# Side-chain changes in an antibody Fv modelled against a DUF3223 protein

The starting design was an antibody Fv seated against loops and strands of a DUF3223 domain-containing protein from Burkholderiales. All structures and binding outcomes described here were computed predictions, not measurements. Residues are numbered sequentially along each chain rather than by an antibody scheme, and those not marked heavy or light belong to the target.

Target: MTISVDVGEVRFSSKTELTSYLRNLIANYPIGSQVSAADRGFLLRLFDFHPDATRKFSGGITDIEVRLDEYGNKRFHLLRPDGSNEEISWTKCVGNAKAAR

Starting design: VH: EVQLQESGPSLVKPSQTLSLTCSVTGDSVTSGLWSWIRKFPGNKLEYMGYIYNDGSTNYHPSLKSRISITRDTSKNQYYLQLNSVTTEDTATYYCARALGAYWGQGTSVTVSS VL: DIVLTQSPATLSVTPGDSVSLSCRASQSVRKNLHWYQQKSHESPRLLIKYADTRMSGIPSRFSGSGSGTDFTLSINSVETEDFGMYFCQQYRNNLVTFGGGTKLEIK

Predicted structure:
């Protein structure tokens, strides 16, 4: 039995569908680029599911950047007004996502 | 631990195609991002391009018309093909994980008649 | 195209000296800048990622700083194994370029 997930106004029929969407989304961003305004809005709603969201969002978020880790994986990084940044795992967000009603 | 090893010819004639192989151990070529970088005489480095885990590629604009990066997942190898070489393509060629987090030993290629 | 200008081209020092190597970008790369070391007869090695983050296993005498257009690699108390070439690399928007390098050599 699959569980529907809402990310803001967007409904996904399963966590598998959401995972596929996110994997494709990040893969299409150039390394060292900032995400579009539309994707930033979507991703911030997704990131609300992160187990550590309260701490990671502390101080506000100005933008989201795609960076490459040392293993060659694209990762989202939260950019803050004070110039700091922090990686945020979209897979943890999907894993912690709540079922839609 | 990831290891990368370049192989291929050390001498190629002008107008021919340069073909190099990178053999990877310690991780899959379908995991992460895999690059080709070259170093010219005079210690100038040039990023050439990469292949990402989904098979998509990105190439340096100056090379886009003549470069191809491909892979063979069953052999755990990825490849560089550079068409229509000139003497200005003489360099040491490196395969690298990510944009240079880990490097192979490099292979010297001379383009000469 | 984003051009990276490294200075000085050559830096002659005695072991124990502390040095700073400069990398200047023609336009902002934010923090998307890496530092590499290449010793004679070796492949390049990544020292510092994202301008200021030291890779695992890199001695603490190496440090990086800067953002935007001006970046510095510092080596406190140069050791004999530190001599070689140092390169900066930027990768903003998949436009990967390297600086021309700084040669660190024994005086």
């Amino acid at each position: 039995m699959t569980i529907s997930v809402d990310v803001g106004e967007v409904r996904f029929s399963s966590k598998t569908e959401l995972t596929s969407y996110l994997r494709n989304l990040i893969a299409n961003y150039p390394i060292g680029s900032q995400v579009s305004a539309a994707d930033r809005g979507f991703l911030l709603r997704l990131f609300d599911f992160h187990p550590d969201a309260t701490r990671k969002f502390s101080g506000g978020i100005t933008d989201i950047e795609v960076r490459l880790d040392e293993y060659g994986n694209k990762r989202f990084h939260l950019l803050r007004p004070d110039g700091s940044n922090e990686e945020i795992s979209w897979t943890k967000c999907v894993g912690n996502a709540k079922a839609a009603r | 631990e990831v290891q990368l090893q370049e192989s291929g010819p050390s001498l190629v004639k002008p107008s021919q195609t340069l073909s190099l192989t990178c053999s990877v151990t310690g991780d899959s070529v379908t995991s992460g991002l895999w690059s080709w970088i070259r170093k010219f005489p005079g210690n100038k480095l040039e990023y050439m391009g990469y292949i990402y885990n989904d098979g998509s590629t990105n190439y340096h604009p100056s090379l886009k018309s003549r470069i191809s990066i491909t892979r063979d997942t069953s052999k755990n190898q990825y490849y560089l093909q550079l068409n229509s070489v000139t003497t200005e393509d003489t360099a040491t060629y490196y395969c690298a994980r990510a944009l240079g987090a880990y490097w192979g030993q490099g292979t010297s290629v001379t383009v000469s008649s | 195209d984003i051009v990276l200008t490294q200075s000085p081209a050559t830096l002659s020092v005695t072991p124990g000296d502390s040095v700073s190597l400069s990398c200047r970008a023609s336009q902002s790369v934010r923090k998307n800048l890496h530092w590499y070391q290449q010793k004679s007869h070796e492949s390049p090695r990544l020292l510092i990622k994202y301008a200021d983050t030291r890779m695992s296993g890199i001695p603490s005498r190496f440090s990086g700083s800067g953002s935007g257009t001006d970046f510095t690699l510092s080596i406190n108390s140069v050791e004999t194994e530190d001599f070689g070439m140092y390169f900066c690399q930027q990768y903003r928007n998949n436009l990967v370029t390297f600086g021309g390098g700084t040669k660190l050599e024994i005086k």

The Fv engaged mainly two stretches of the target. At the loop from P30 to Q34, light N93 and light N94 hydrogen-bonded to the backbone of I31, while heavy Y50, heavy L99 and light Y91 gathered around that residue. Along the stretch from E65 to K74, heavy L33 and heavy L99 covered L68, and both chains bonded to exposed backbone. Salt bridges joined light R30 to E65 and light K49 to E70. Each variant was compared with the template, meaning the best design up to that point.

## Heavy G32A + light L95Q

Heavy G32, in CDR-H1, only grazed Y71, G72 and N73, and light L95, in CDR-L3, had no lasting target contact. On a first computed look, heavy G32A + light L95Q seemed to help binding, and both changes entered the template. The alanine rested against G72, while the glutamine made no stable contact. Heavy R97 gained a bond to the E70 backbone, although some contacts with I31, G32 and E65 were lost. A methyl group may have filled space beside the target glycine, but neither change was tested alone.

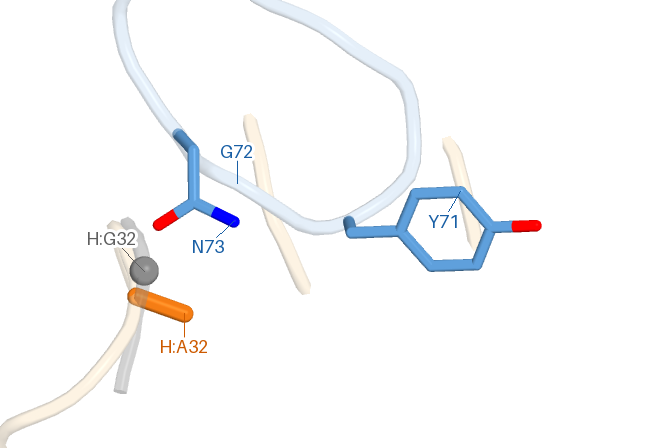
Heavy G32A beside Y71, G72 and N73, with the old side chain gray, the new one orange and target residues blue. In every panel, a dashed line is a polar contact in that particular model; the text follows the consensus of the predictions, so the two can differ.

## Light R30Y

In this template, light R30 of CDR-L1 lay against Q34. Applied there, light R30Y was predicted to disfavor binding and was dropped. The tyrosine found no consistent partner. A flexible, positive side chain probably suited this polar edge better than a rigid ring, especially with acidic E65 nearby.

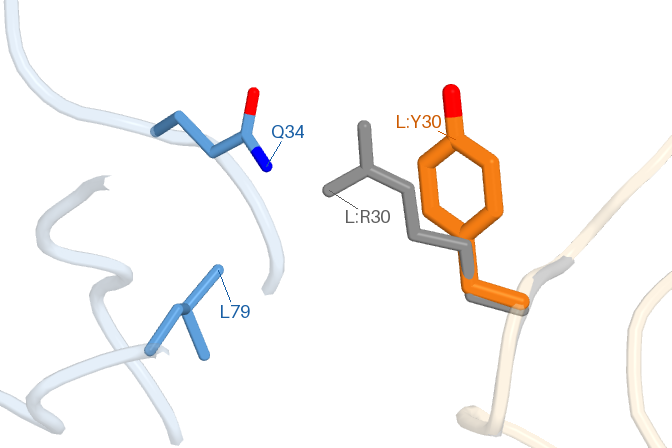
Light R30Y with target Q34 and L79.

## Light K31S

Light K31, also in CDR-L1, had no persistent contact with the target. The binder with light K31S was predicted to outbind the template and replaced it. Serine formed a hydrogen bond to R67. The gain plausibly came from that bond, from removing a positive charge near the arginine, or from both.

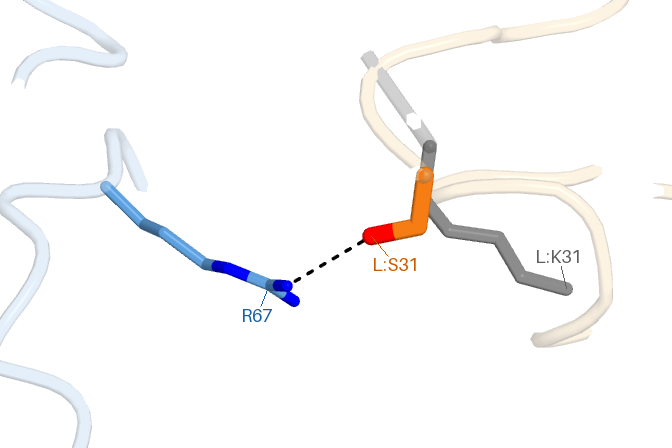
Light K31S with target R67.

## Heavy D54P + heavy R97S

Heavy D54, in CDR-H2, brushed A27, while heavy R97, in CDR-H3, bonded to the E70 backbone and leaned on Y71. The heavy D54P + heavy R97S substitutions greatly reduced predicted affinity and were discarded. The proline skimmed N24 and A27, the serine scarcely reached E70, and light N94 lost its bonds to I31. Losing the arginine's reach was a likely cause, although the proline could also have distorted its loop.

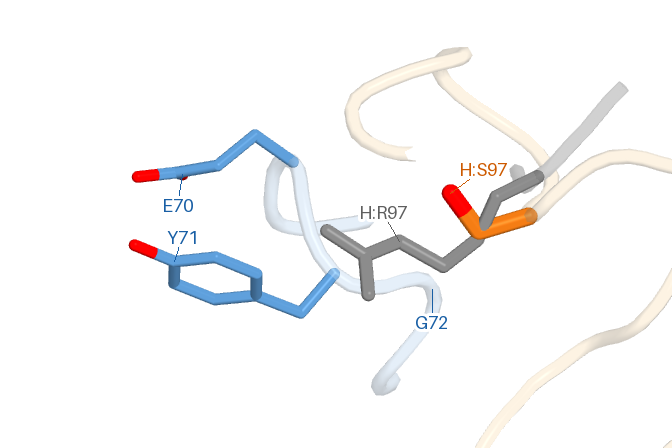
Heavy R97S with target E70, Y71 and G72.

## Light S31N

Light S31 was hydrogen-bonded to R67. The model estimated that light S31N left binding essentially unchanged, so serine stayed. Asparagine also bonded to R67, suggesting that either small, neutral, polar side chain could serve here.

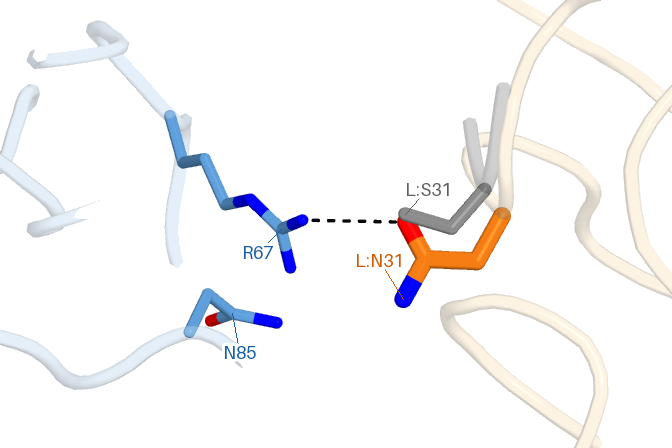
Light S31N with target R67 and N85.

## Heavy A32G + light S31K

This variant restored two starting residues, replacing heavy A32, which rested on G72, and light S31, which bonded to R67. In the prediction, the pair seemed to hurt binding, and the template was kept. The glycine backbone bonded to N73, but the lysine made only glancing contact with R67. Heavy R97 shifted its bond from the E70 backbone to that of Y71, light M55 lost contact with E70, and light N32 gained a bond to E65. The result fitted the idea that lysine was unwelcome beside R67, although the missing methyl group may have contributed.

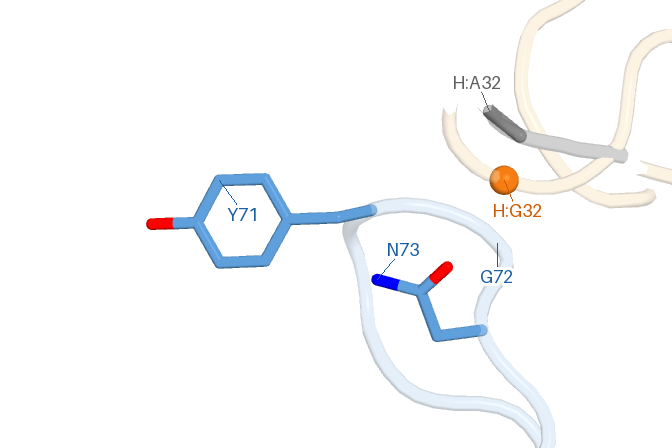
Heavy A32G with target Y71, G72 and N73.

## Heavy D27T

Heavy D27, in CDR-H1, made only marginal contact with Y71. Applied to the template, heavy D27T was computed to be about neutral for binding and was not adopted. Threonine had no regular target contact, so this peripheral position probably contributed little with either residue.

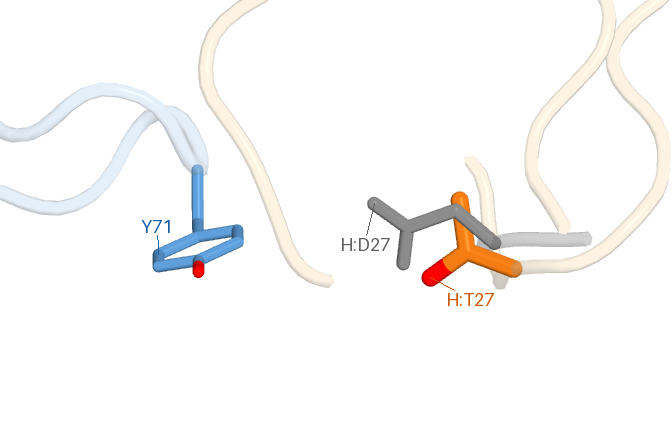
Heavy D27T with target Y71.

## Light Y91F

Light Y91, in CDR-L3, sat against I31, and phenylalanine differed from it only by lacking the hydroxyl. The binder with light Y91F was predicted to bind better than the template and was carried forward. The ring itself touched I31 and G32 only lightly, but heavy L99 regained its contact with I31, and light N93 added a backbone bond to G32. The benefit therefore appeared indirect: removing a polar group near hydrophobic I31 may have let the surrounding loops settle closer.

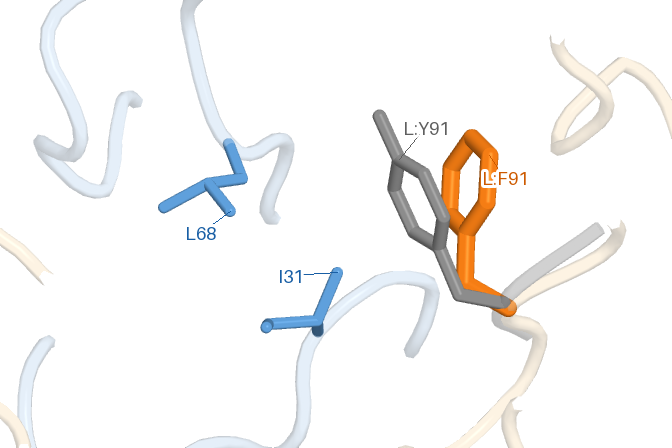
Light Y91F with target I31 and L68.

## Heavy L33V + heavy R97P

Heavy L33, in CDR-H1, contacted L68 and G72 and shared a backbone hydrogen bond with G72, while heavy R97 held the E70 backbone and lay along Y71. Together, heavy L33V + heavy R97P sharply reduced modelled affinity and were rejected. Valine kept the G72 interactions but lost L68, and proline hardly met E70. Heavy Y52 exchanged A27 and K74 for I31, and heavy A98 lost L68. Proline could not replace the arginine's hydrogen bond and may have reshaped CDR-H3, but this variant alone could not apportion the loss.

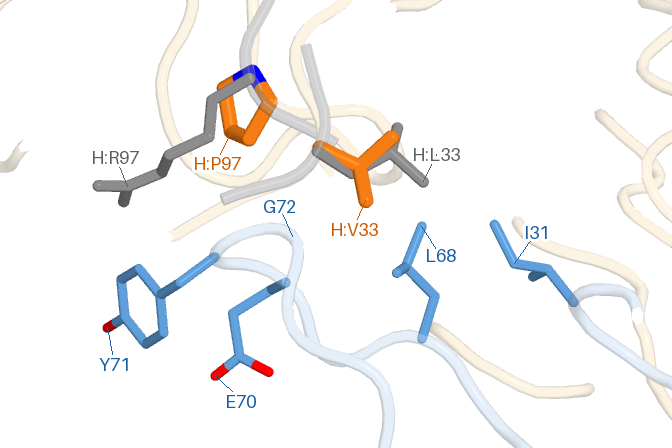
Heavy L33V + heavy R97P with target I31, L68, E70, Y71 and G72.

## Light N94D

Light N94, in CDR-L3, lay against P30 and bonded to the I31 backbone through both its main chain and its side chain. The model estimated that light N94D made little difference to binding, and asparagine was retained. Aspartate reproduced all these contacts, presumably because it has nearly the same shape and also offers an oxygen to accept a hydrogen bond.

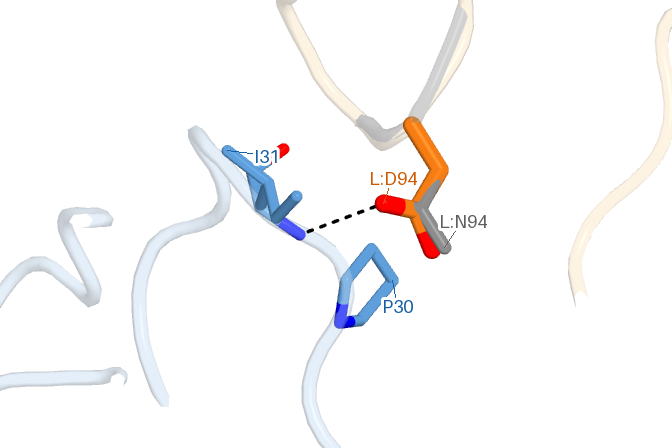
Light N94D with target P30 and I31.

## Light N94M

The same asparagine, with its hold on P30 and I31, was next changed to methionine. Light N94M seemed to hurt predicted binding severely and was set aside. The model could not place this variant reliably on the target, so no contacts could be interpreted. On chemical grounds, a longer, nonpolar side chain would be unlikely to make the hydrogen bond that asparagine and aspartate shared.

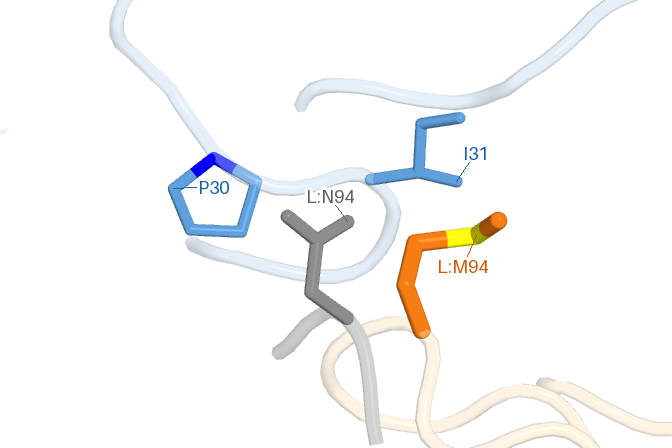
Light N94M with target P30 and I31.

## Light N93Y

Light N93 paired its backbone with those of I31 and G32. Introduced into the template, light N93Y strongly disfavored binding in the model and was not kept. Tyrosine lay against S33, but the backbone bonds disappeared, and heavy Y50 lost I31 even as light F91 gained closer contact with it. The bulky ring probably displaced CDR-L3, which would explain how a side-chain change could break main-chain bonds.

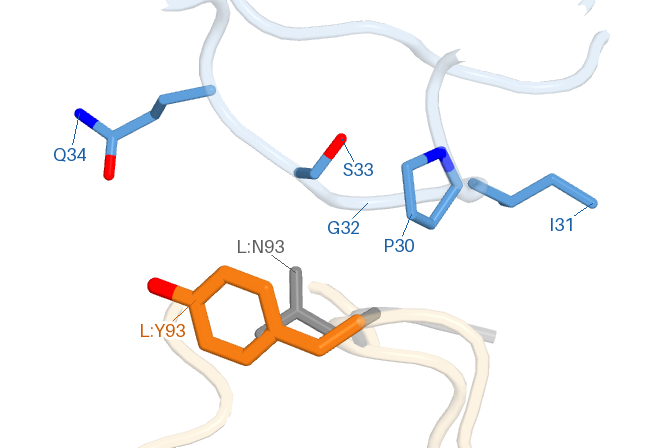
Light N93Y with target residues P30 through Q34.

## Heavy L33V

Heavy L33, which contacted L68 and G72, was now changed to valine with heavy R97 intact. The binder with heavy L33V was predicted to underperform the template, so leucine remained. Valine preserved the backbone bond to G72 and the L68 contact but no longer fitted snugly against G72. In both variants containing it, the shorter side chain seemed unable to span L68 and G72 together. The milder loss here implied that heavy R97P had added to the earlier one.

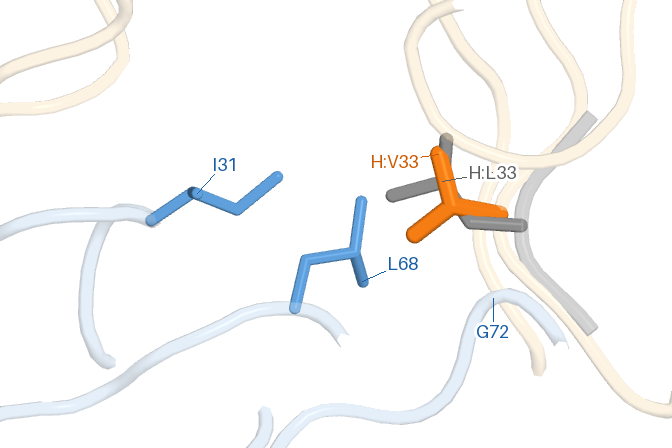
Heavy L33V with target I31, L68 and G72.

## Light N32Q

Light N32, in CDR-L1, was hydrogen-bonded to E65 in this template. The light N32Q substitution greatly reduced computed affinity and was discarded. Glutamine still bonded to E65 and also pressed against target G32, while light N93 lost its backbone bond to that glycine. The extra methylene may have crowded the target loop, so that a new contact came at the expense of a more useful one.

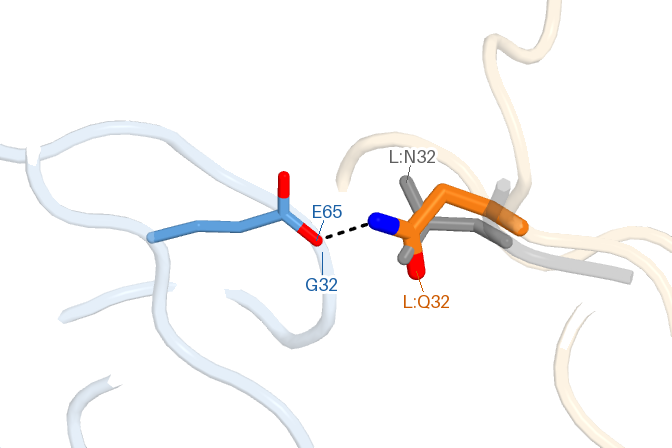
Light N32Q with target G32 and E65.

## Light N94I

Here isoleucine replaced light N94, the residue that met P30 and bonded to the I31 backbone. The model estimated that light N94I greatly diminished binding, and the template stood. Isoleucine merely brushed P30 and made no bonds to I31. Farther away, heavy R97, heavy A101 and light M55 lost their E70 contacts. A branched, nonpolar residue apparently could not anchor the loop, and the Fv may have shifted as a result.

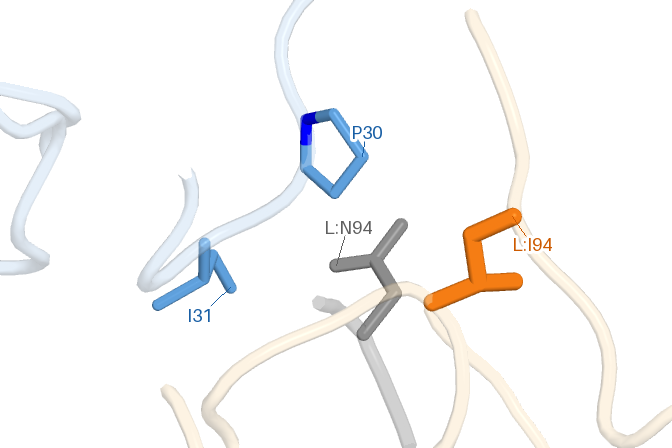
Light N94I with target P30 and I31.

## Light N32S

Light N32, the hydrogen-bond partner of E65, was shortened to serine. By the computed comparison, light N32S seemed to hurt binding, and it was not adopted. Serine made only faint contact with G32 and E65, and the backbone bond between light N93 and G32 was again lost. Taken with the glutamine variant, this suggested that asparagine had the length to reach E65 without disturbing the neighboring loop.

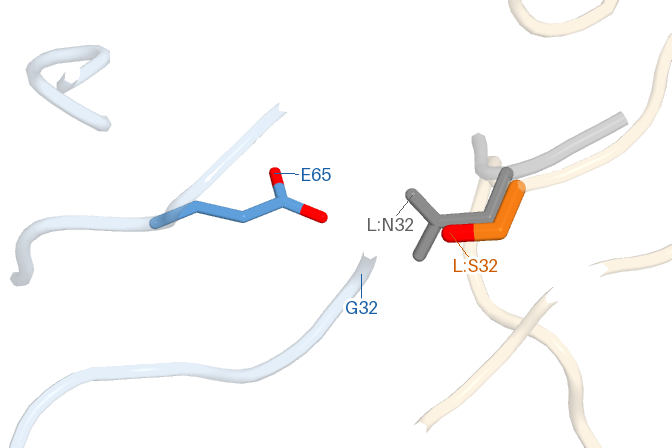
Light N32S with target G32 and E65.

## The final design and the target's preferences

The best design was the template established by light Y91F, carrying heavy G32A + light K31S + light Y91F + light L95Q. It was predicted to bind far better than the starting design, and its interface was modelled with confidence.

Final design: VH: EVQLQESGPSLVKPSQTLSLTCSVTGDSVTSALWSWIRKFPGNKLEYMGYIYNDGSTNYHPSLKSRISITRDTSKNQYYLQLNSVTTEDTATYYCARALGAYWGQGTSVTVSS VL: DIVLTQSPATLSVTPGDSVSLSCRASQSVRSNLHWYQQKSHESPRLLIKYADTRMSGIPSRFSGSGSGTDFTLSINSVETEDFGMYFCQQFRNNQVTFGGGTKLEIK

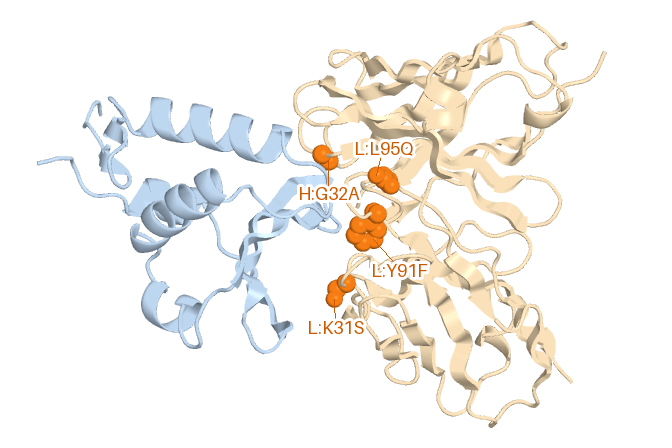
The final complex, with the target pale blue, the binder pale orange and side chains that differ from the start as orange spheres.

The predictions favored a binder that hydrogen-bonded to the target's exposed backbone while covering I31 and L68 with hydrophobic side chains. At the I31 loop, they favored asparagine at light 93, asparagine or aspartate at light 94, and phenylalanine over tyrosine at light 91. Near E65 and R67, they preferred arginine at light 30, asparagine at light 32, and a small, neutral hydrogen-bonding residue at light 31. Along L68 to G72, they favored leucine at heavy 33 and, on the evidence of paired changes only, arginine at heavy 97 and alanine at heavy 32. Heavy Y50, Y52 and L99 and light K49 and Y50 also supported the modelled interface but were never varied.

The predictions argued against nonpolar residues at light 94, aromatic bulk at light 93 or light 30, lysine beside R67, a longer or shorter side chain at light 32, and shortening heavy 33 or heavy 97. Wherever contacts could be read, the largest predicted losses all involved broken hydrogen bonds to the target's backbone, which marked those bonds as the first thing to preserve.